# Fitting an antibody to translation initiation factor 1A

The binder covers a surface of translation initiation factor 1A built mostly from beta strands, where acidic and basic side chains lie among hydrophobic ones. It is an antibody Fv with a heavy chain (HC) and a light chain (LC), each numbered sequentially.

Target sequence: MEIEEIRIRYPEKDEVIGIVEEKLGGAHFRVACTDGKVRLCRIPGAKKRDLWIDLDMVVLVKPWELQPDERGDIVMKYNEQQVRELKRKKLLD

Starting design: VH: EVQLLESGGRLVQPGGSLTLSCAASGFTVSKHRMSWLRQAPGKGLEWVSGIYRTRNAPYYAASVKGRFTISRDNSKNTLYLQMNSLTADDTAVYYCAKGSSSDDVSDHFRYWGQGTLVTVSS VL: DIQMTQSPSTLSASVGDRVNITCRASQSVEDFLAWYQQKPGKAPKFLMYKGSTLQTGVPSRFSGSGSGTEFTLTISSLQPDDFATYYCQHSFGTKSTFGQGTKVEIK

Backbone model:
Amino acid sequence: MEIEEIRIRYPEKDEVIGIVEEKLGGAHFRVACTDGKVRLCRIPGAKKRDLWIDLDMVVLVKPWELQPDERGDIVMKYNEQQVRELKRKKLLD
Amino acid sequence: EVQLLESGGRLVQPGGSLTLSCAASGFTVSKHRMSWLRQAPGKGLEWVSGIYRTRNAPYYAASVKGRFTISRDNSKNTLYLQMNSLTADDTAVYYCAKGSSSDDVSDHFRYWGQGTLVTVSS
Amino acid sequence: DIQMTQSPSTLSASVGDRVNITCRASQSVEDFLAWYQQKPGKAPKFLMYKGSTLQTGVPSRFSGSGSGTEFTLTISSLQPDDFATYYCQHSFGTKSTFGQGTKVEIK
């Protein structure tokens, strides 16, 4: 039997869940976030090699301090199991 | 071949309501971000409302928020704009528009319909 | 919201002239800027995006430059088909905003 629970990083106060709406090239993405805002996001340079993002993926976004309603960084992506758990907890519809 | 055809524009009285339609062909409306824009006679272009594909999430310009509702019917491949509480400032040619996903920049309005005229006057 | 201001509002020119139209944003839009051409009674025609990348089929006499807060549309040698109104538009963030337009008319 396996008792290992789904490990999931939940959004902190300055983070929001989103779904990749569009690929814009150059590691830029338009992300439709659960707070009703759509942000122009990028993968930070340090994560560019390790974080591959495509359409419809569920991602964790950290809005920028400047222009937080318009811009953000993609912090991580969620796998299918994690997405199911986010939906179960009503953090994603 | 992408085509957009607006319809439903007509003369209405102030305070009235009207629904515009945009019939789309050559692509599936639900798979793309869609928008309504308008242009008052002799004036510039104004973005009015959009709807994103992933969350079916509508968003609006401040000038129409609370009065207009964007929606789509995927079975008819048609975009709608329900307009309520109309005023003379809403008089314009209304366009539906689609960006291009083929250019790596789908945040611009590459495809436009021919427009439908809405006149709000007593 | 980000405001877009075009200059000049109206420009009189002759066939063969070099024409420059400027678009200024109230805050940086990076390179998320498009240009459109519109003739009376017609829907706008998409010309270029990313400030300088021409849409397929747009004549090479059209060029764009700039980034951040200032952008320029240049027509190197004005042709009769180019008398029209030109609009810039940003797509930075959630909302899109157009400039007020620049009408290019025959002198």

The structures and binding effects described here are computed by a model that predicts and scores interfaces, and none is measured. Each variant is made from, and compared with, the current lead, meaning the best design so far.

## The heavy-chain loops over the strands

Problem: In CDR-H2, HC Tyr52 rests on target Glu21 and Val38, while HC Arg53 and Thr54 hydrogen-bond to Glu21, the arginine also pairing with target Asp56. LC Phe32 touches target His28 and Leu40. What follows from HC Tyr52Asp, Arg53Lys and Thr54His with LC Phe32Tyr?

Solution: The predicted loss is large, and the starting design stays. The model cannot place this variant reliably. An acid near target Glu21 and a disturbed hydrogen-bond network are both plausible causes.

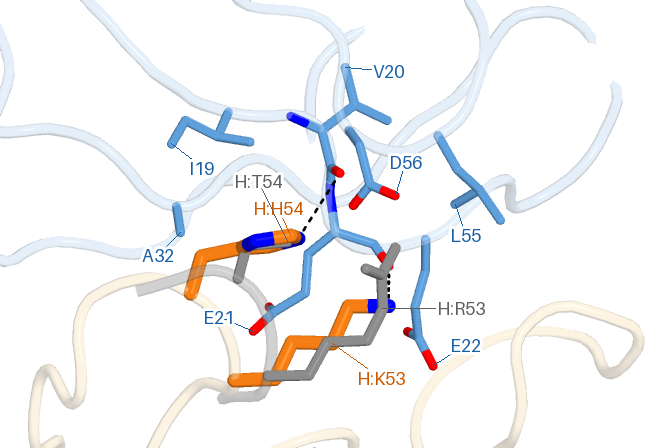
HC Thr54His and Arg53Lys, with old side chains gray, new ones orange and target residues, including Ile19, Glu21 and Asp56, blue. Throughout, dashed lines are the polar contacts of just the one model drawn; only those that persist from model to model count as bonds in the text.

Problem: HC Gly99 in CDR-H3 makes no consistent target contact. What does HC Gly99Ser do?

Solution: Predicted affinity is about the same, and the swap is dropped. Serine makes no consistent contact either. Elsewhere, HC Val105 meets target Leu24, while HC Arg55 leaves target Ala32 and HC Asp107 loses its salt bridge to target Arg30.

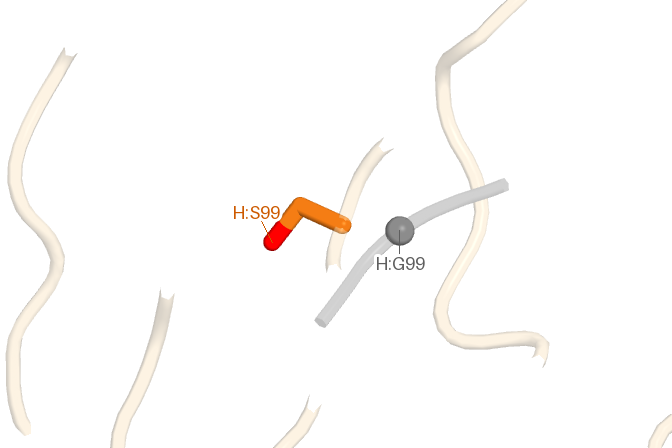
HC Gly99Ser, with no target residue close enough to draw.

Problem: HC Arg55 lies against target Ala32 and forms a salt bridge with target Asp93. How does HC Arg55Phe compare?

Solution: The two are level by the score, so arginine stays. The ring covers target Ile19 and Ala32, and this hydrophobic contact may offset the lost salt bridge.

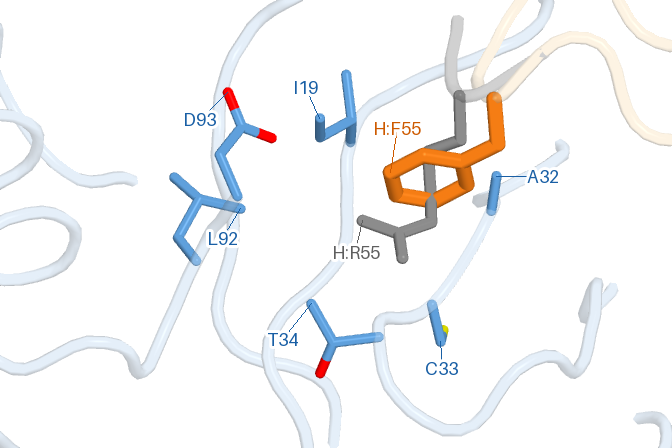
HC Arg55Phe beside target Ile19, Ala32 and Asp93.

Problem: HC Asp107 pairs with target Arg30, and LC Ser28 in CDR-L1 grazes target Gln67. What happens with HC Asp107Gln and LC Ser28Lys?

Solution: This variant is less likely to bind, by the model, and is set aside. Its placement is uncertain, so the cost could come from removing the acid, adding the lysine, or both.

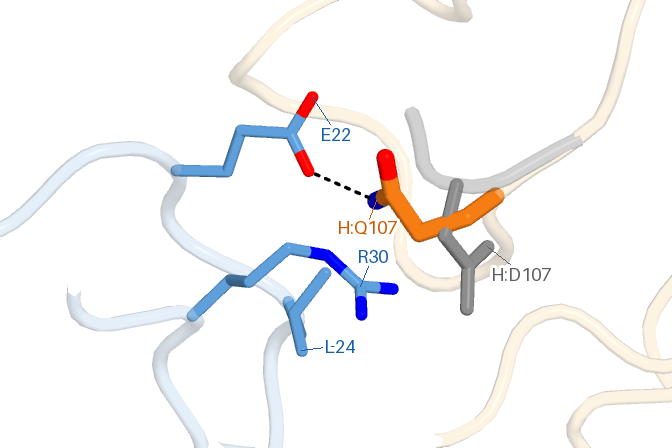
HC Asp107Gln near target Glu22, Leu24 and Arg30.

Problem: HC Tyr52 touches target Glu21 and Val38, HC Arg55 reaches target Ala32 and Asp93, HC Ala57 has no regular partner, and HC Asp107 pairs with target Arg30. How do HC Tyr52Phe, Arg55Phe, Ala57Phe and Asp107Glu fare?

Solution: They bring a predicted gain, and this variant becomes the current lead. HC Phe52 contacts target Glu21, Arg30 and Val38, HC Phe55 covers target Ile19 and Ala32, and HC Phe57 reaches target Gly36 and Val38. HC Glu107 holds no lasting contact, and HC Thr54 shifts its packing from target Glu21 to Ala32. Broader hydrophobic coverage probably helps, though no single swap can take the credit.

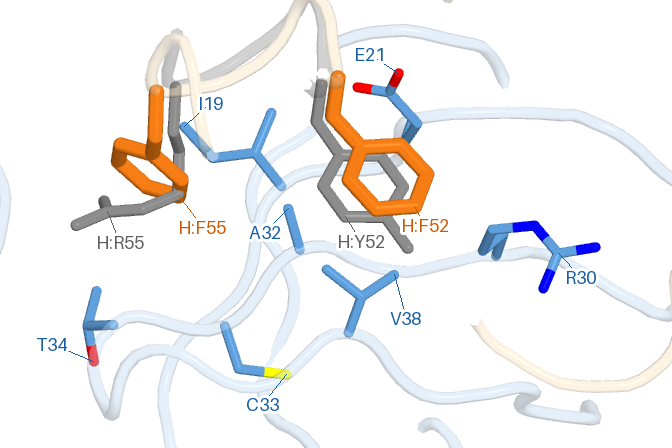
HC Arg55Phe and Tyr52Phe with target Ile19, Glu21, Arg30, Ala32 and Val38.

## CDR-H2 and its neighbouring loops

Problem: HC Arg33 in CDR-H1 pairs with target Glu22 but sits near target Arg30. HC Phe52 and Phe55 cover the strands as just described, and LC Phe92 in CDR-L3 touches target Leu40 and Arg71. What comes of HC Arg33Tyr, Phe52Pro and Phe55Gln with LC Phe92Glu?

Solution: The score hardly moves, and the current lead stands. HC Tyr33 and Pro52 only brush the target. HC Gln55 touches target Ala32 and hydrogen-bonds to its backbone, while LC Glu92 forms a salt bridge with target Arg71 and bonds through its backbone to Arg30. New polar contacts may compensate for lost ring packing.

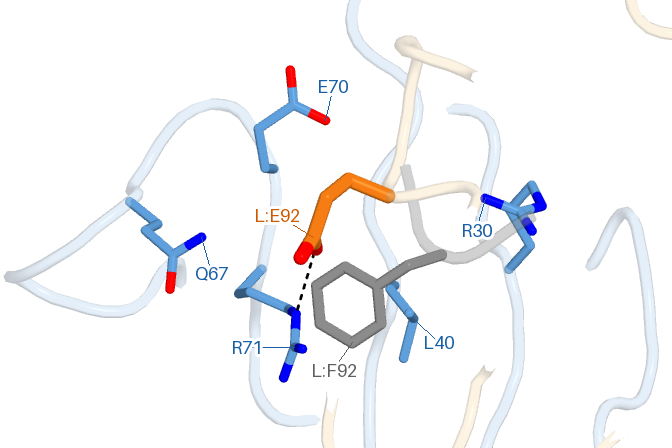
LC Phe92Glu among target Arg30, Leu40, Glu70 and Arg71.

Problem: HC Phe55 covers target Ile19 and Ala32. What is the effect of HC Phe55Ser alone?

Solution: Predicted affinity is far lower, so phenylalanine stays. No dependable complex emerges. Since arginine and phenylalanine score alike here, serine is probably too short to cover the patch.

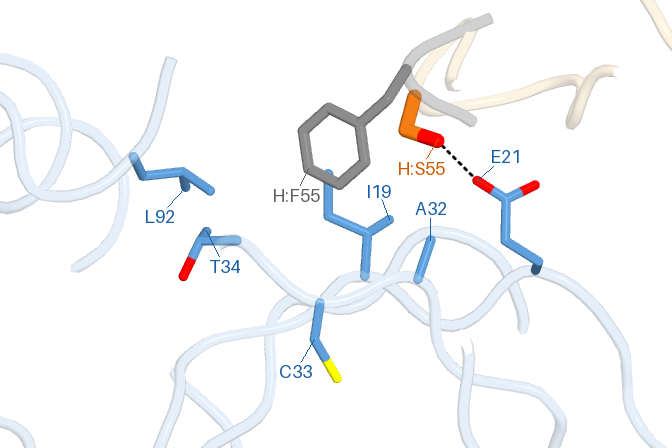
HC Phe55Ser near target Ile19, Ala32 and Thr34.

Problem: HC Arg33 and Arg53 pair with target Glu22 and Asp56, respectively. In CDR-H3, HC Asp103 lies near the like-charged target Asp54, and HC Asp104 skims target Lys23 and Leu24. What about HC Arg33Tyr, Arg53Asn, Asp103Trp and Asp104Leu?

Solution: The variant is far inferior by the score and is discarded. Its contacts are unresolved, but asparagine lacks the charge and reach of HC Arg53, which may contribute.

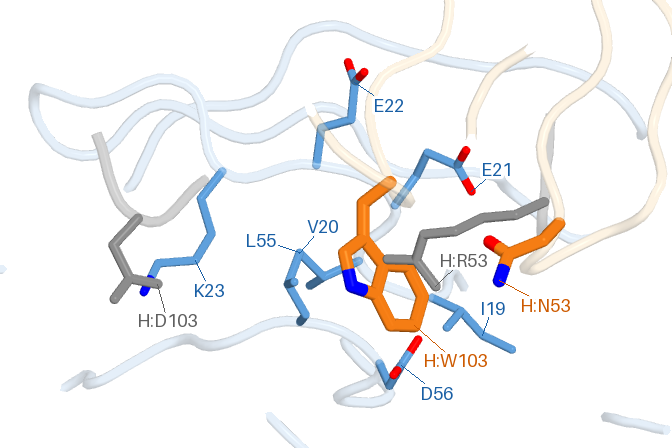
HC Arg53Asn and Asp103Trp laid onto the current lead's pose, near target Glu21, Lys23 and Asp56.

Problem: HC Thr54 touches target Ile19 and Ala32 and bonds to Glu21 through both backbone and hydroxyl. LC Phe92 rests on target Leu40 and Arg71. How do HC Thr54Val and LC Phe92Leu perform?

Solution: Predicted affinity is higher, and both swaps enter the current lead. Valine gives up the hydroxyl but keeps the backbone bond and fits against target Ile19, Glu21 and Ala32. The leucine contacts its neighbours only lightly, and LC Thr94 trades a hydrogen bond for packing at target Val38. Valine may suit its partly hydrophobic surroundings, though either swap could be responsible.

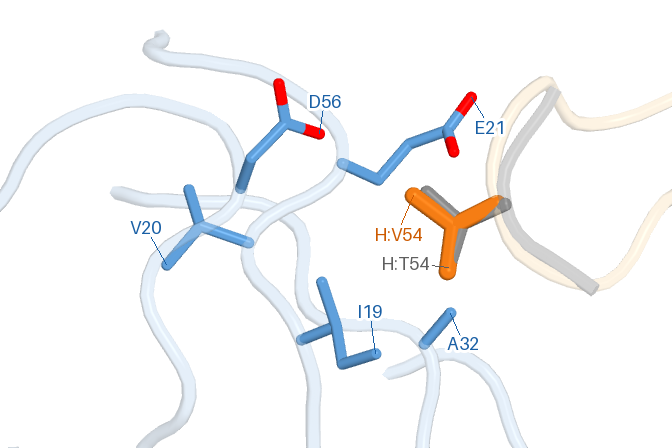
HC Thr54Val beside target Ile19, Glu21 and Ala32.

Problem: HC Glu107 has only glancing contact with target Glu22, Leu24 and Arg30. What does HC Glu107Ser change?

Solution: Binding is about as likely, by the model, and glutamate remains. Serine grazes the same residues, suggesting that this side chain contributes little in the current lead.

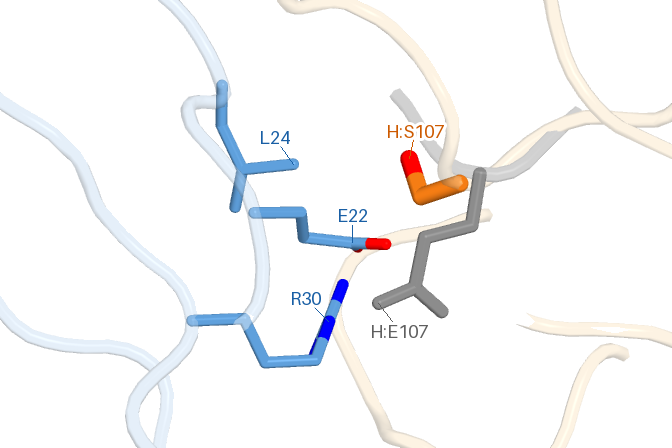
HC Glu107Ser near target Glu22, Leu24 and Arg30.

## The hydrophobic patch and its charged borders

Problem: HC Phe52 touches target Glu21 and Val38, HC Arg53 bonds to target Val20, Glu21 and Asp56, and HC Phe55 covers target Ile19 and Ala32. LC Glu30 pairs with target Arg71. What results from HC Phe52Lys, Arg53Asn and Phe55Leu with LC Glu30Gln?

Solution: A large predicted loss leaves the current lead in place. The model settles on no clear arrangement. Removing charged partners of target Asp56 and Arg71 could be costly, as could losing the rings.

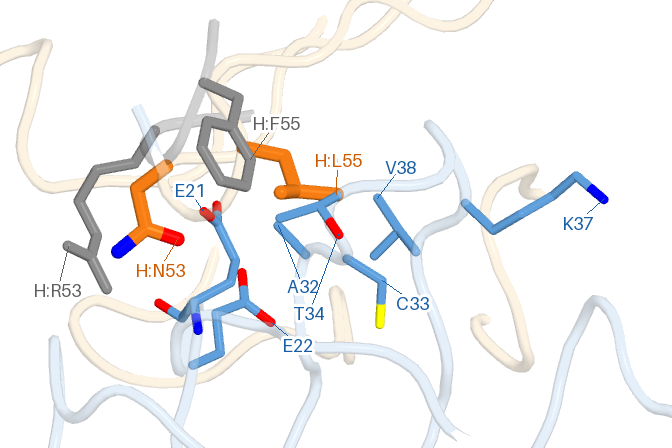
HC Phe55Leu and Arg53Asn laid onto the current lead's pose, with target Glu21, Ala32 and Val38.

Problem: HC Phe55 covers target Ile19 and Ala32, HC Phe57 lies over target Gly36 and Val38, and HC Val105 brushes target Leu24. The backbone of LC Gly93 bonds to target Arg30. How do HC Phe55Tyr, Phe57Ile and Val105Glu with LC Gly93Thr compare?

Solution: They are inferior by the score and are not kept. HC Tyr55 retains its contacts and adds target Asp93, but HC Ile57 misses target Gly36, HC Glu105 finds no stable partner, and LC Thr93 loses the hydrogen bond. Those losses probably outweigh the addition.

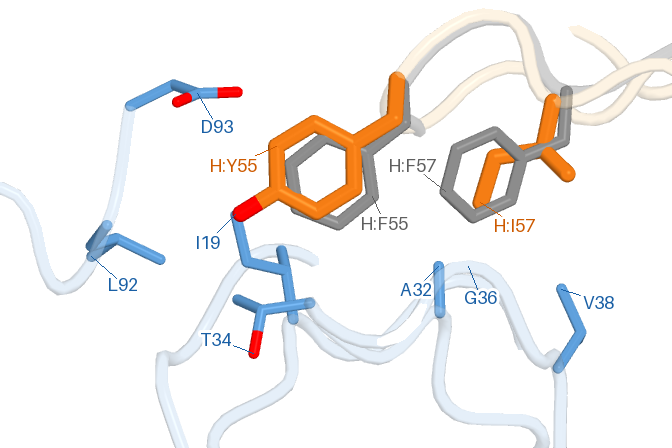
HC Phe55Tyr and Phe57Ile with target Ile19, Ala32, Gly36, Val38 and Asp93.

Problem: HC Phe52 meets target Glu21 and Val38, and HC Val54 meets target Ile19, Glu21 and Ala32. What happens when HC Phe52Tyr and Val54Thr restore the starting residues?

Solution: Predicted affinity is lower, so neither returns. Tyrosine adds contact with target Arg30, threonine hydrogen-bonds to target Glu21 in place of packing against it, and HC Ser106 gains a backbone bond to target Lys23. The contacts do not explain the loss, though partly burying hydroxyls may cost more than the bonds repay.

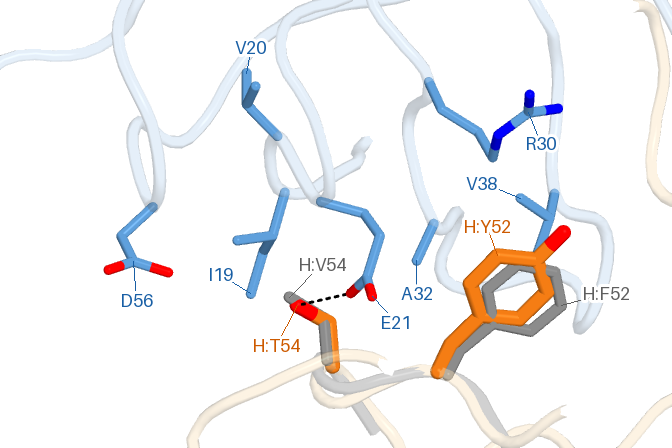
HC Val54Thr and Phe52Tyr near target Ile19, Glu21, Arg30 and Val38.

## Around target Arg30

Problem: HC Phe52 and Phe57 both lean on target Val38. LC Ser91 grazes target Arg30, and LC Leu92 skims target Leu40 and Arg71. What do HC Phe52Val and Phe57His with LC Ser91Gln and Leu92His do?

Solution: By the model, this variant is much less likely to bind, and it is dropped. No trustworthy structure is available to explain why. Reduced hydrophobic cover around target Val38 is one possibility, and disturbance of CDR-L3 is another.

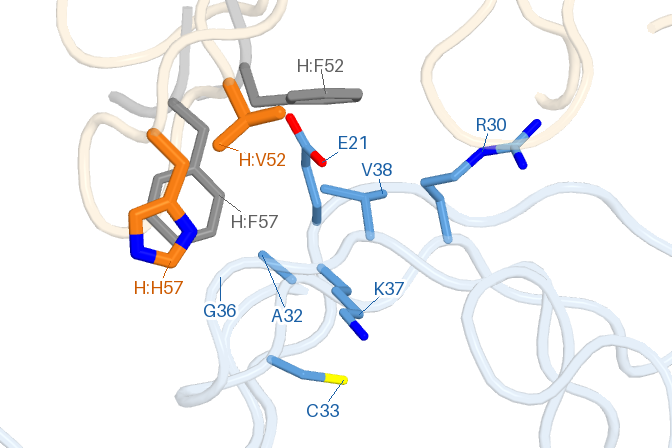
HC Phe57His and Phe52Val with target Glu21, Arg30, Gly36 and Val38.

Problem: In the current lead, HC Arg33 sits near target Arg30 and no longer pairs with target Glu22. How does HC Arg33Tyr fare alone?

Solution: It is superior by the score and joins the current lead. Tyrosine makes no persistent contact, so relief of repulsion between positive charges is the likely reason. Elsewhere, HC Tyr59 now touches target Val38 and bonds to its backbone, and HC Ser106 settles against target Glu22.

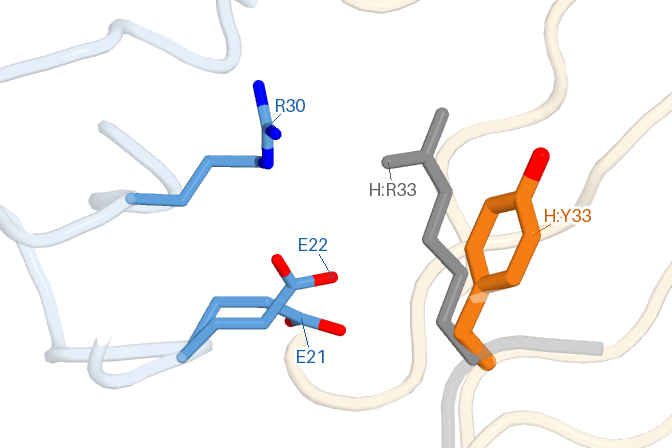
HC Arg33Tyr near target Glu21, Glu22 and Arg30.

Problem: HC Phe52 touches target Glu21, Arg30 and Val38, HC Arg53 bonds to target Val20, Glu21 and Asp56, and HC Asp104 pairs with target Lys23. LC Leu92 contacts target Arg30 and Leu40. What follows from HC Phe52Tyr, Arg53Ile and Asp104Trp with LC Leu92Val?

Solution: Predicted affinity is much lower, and the current lead is unchanged. The binding geometry is uncertain, but isoleucine and tryptophan cannot replace the salt bridges, which may account for part of the loss.

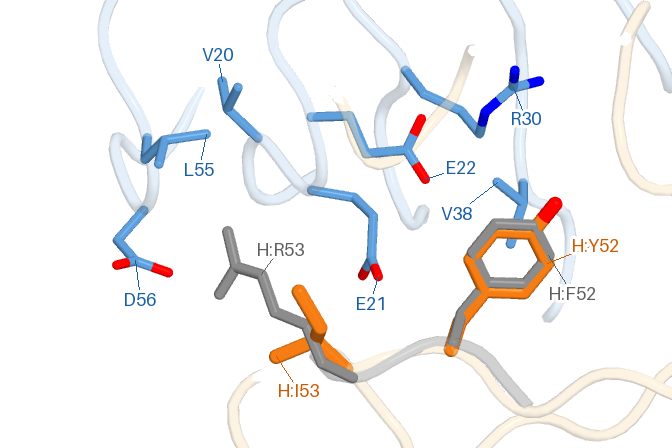
HC Arg53Ile and Phe52Tyr laid onto the current lead's pose, near target Glu21, Arg30, Val38 and Asp56.

## Along CDR-H3

Problem: HC Gly99 still has no regular target partner. What does HC Gly99Ser do in this altered setting?

Solution: There is no appreciable predicted gain or loss, and glycine stays. Serine also fails to engage the target, which probably explains the tie.

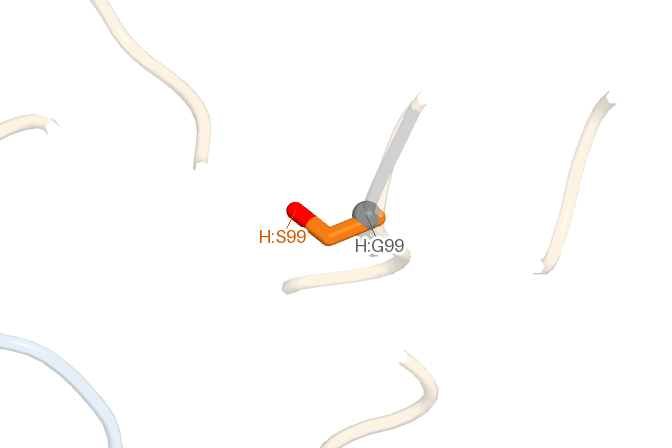
HC Gly99Ser, with no target residue within drawing range.

Problem: HC Ser106 rests on target Glu22 and bonds to the backbone of target Lys23 through both backbone and hydroxyl. The backbone of LC Ser91 bonds to target Arg30. What comes of HC Ser106Gly and LC Ser91Asn?

Solution: The variant is roughly equal by the score and is not adopted. Glycine loses the side-chain contacts, but both positions keep their backbone bonds, which may matter more here.

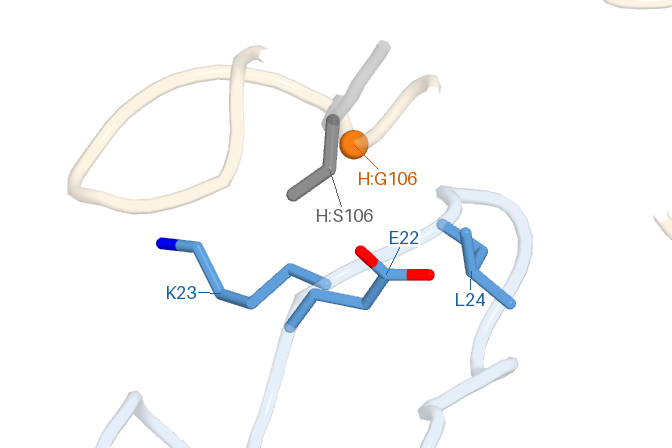
HC Ser106Gly beside target Glu22, Lys23 and Leu24.

## The interface as a whole

The best design carries HC Arg33Tyr, Tyr52Phe, Thr54Val, Arg55Phe, Ala57Phe and Asp107Glu, plus LC Phe92Leu. Its predicted affinity is far higher than the starting design's, and its interface is modelled with confidence.

Final design: VH: EVQLLESGGRLVQPGGSLTLSCAASGFTVSKHYMSWLRQAPGKGLEWVSGIFRVFNFPYYAASVKGRFTISRDNSKNTLYLQMNSLTADDTAVYYCAKGSSSDDVSEHFRYWGQGTLVTVSS VL: DIQMTQSPSTLSASVGDRVNITCRASQSVEDFLAWYQQKPGKAPKFLMYKGSTLQTGVPSRFSGSGSGTEFTLTISSLQPDDFATYYCQHSLGTKSTFGQGTKVEIK

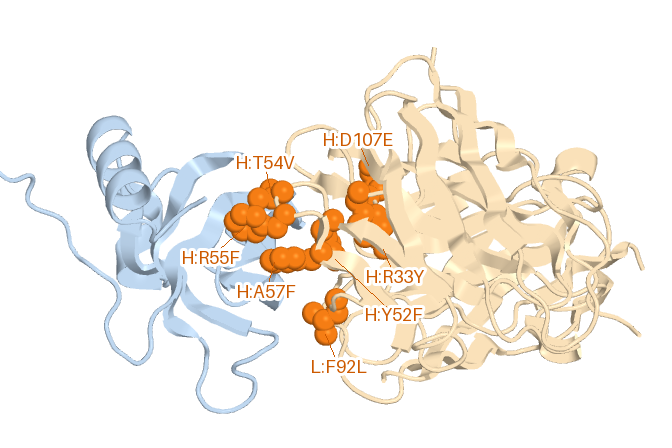
The final complex, with the target pale blue, the binder pale orange and side chains that differ from the start as orange spheres.

The predictions favor a hydrophobic CDR-H2 spread over target Ile19, Ala32, Gly36 and Val38, with phenylalanines at HC 52, 55 and 57 and valine at HC 54. Among these, HC Arg53 bonds to the target backbone and pairs with target Asp56. Every variant replacing it shows a large predicted loss, although each also carries other swaps.

Around that core, the favored design pairs HC Asp104 with target Lys23 and LC Glu30 with target Arg71, lays LC Phe32 over target Leu24, His28 and Leu40, and offers the CDR-L3 backbone to target Arg30. HC 99, 106 and 107 appear to tolerate some variation.

The predictions argue most directly against a positive charge at HC 33 and a small polar side chain at HC 55. They also disfavor restoring hydroxyls at HC 52 and 54 together, even when that adds hydrogen bonds.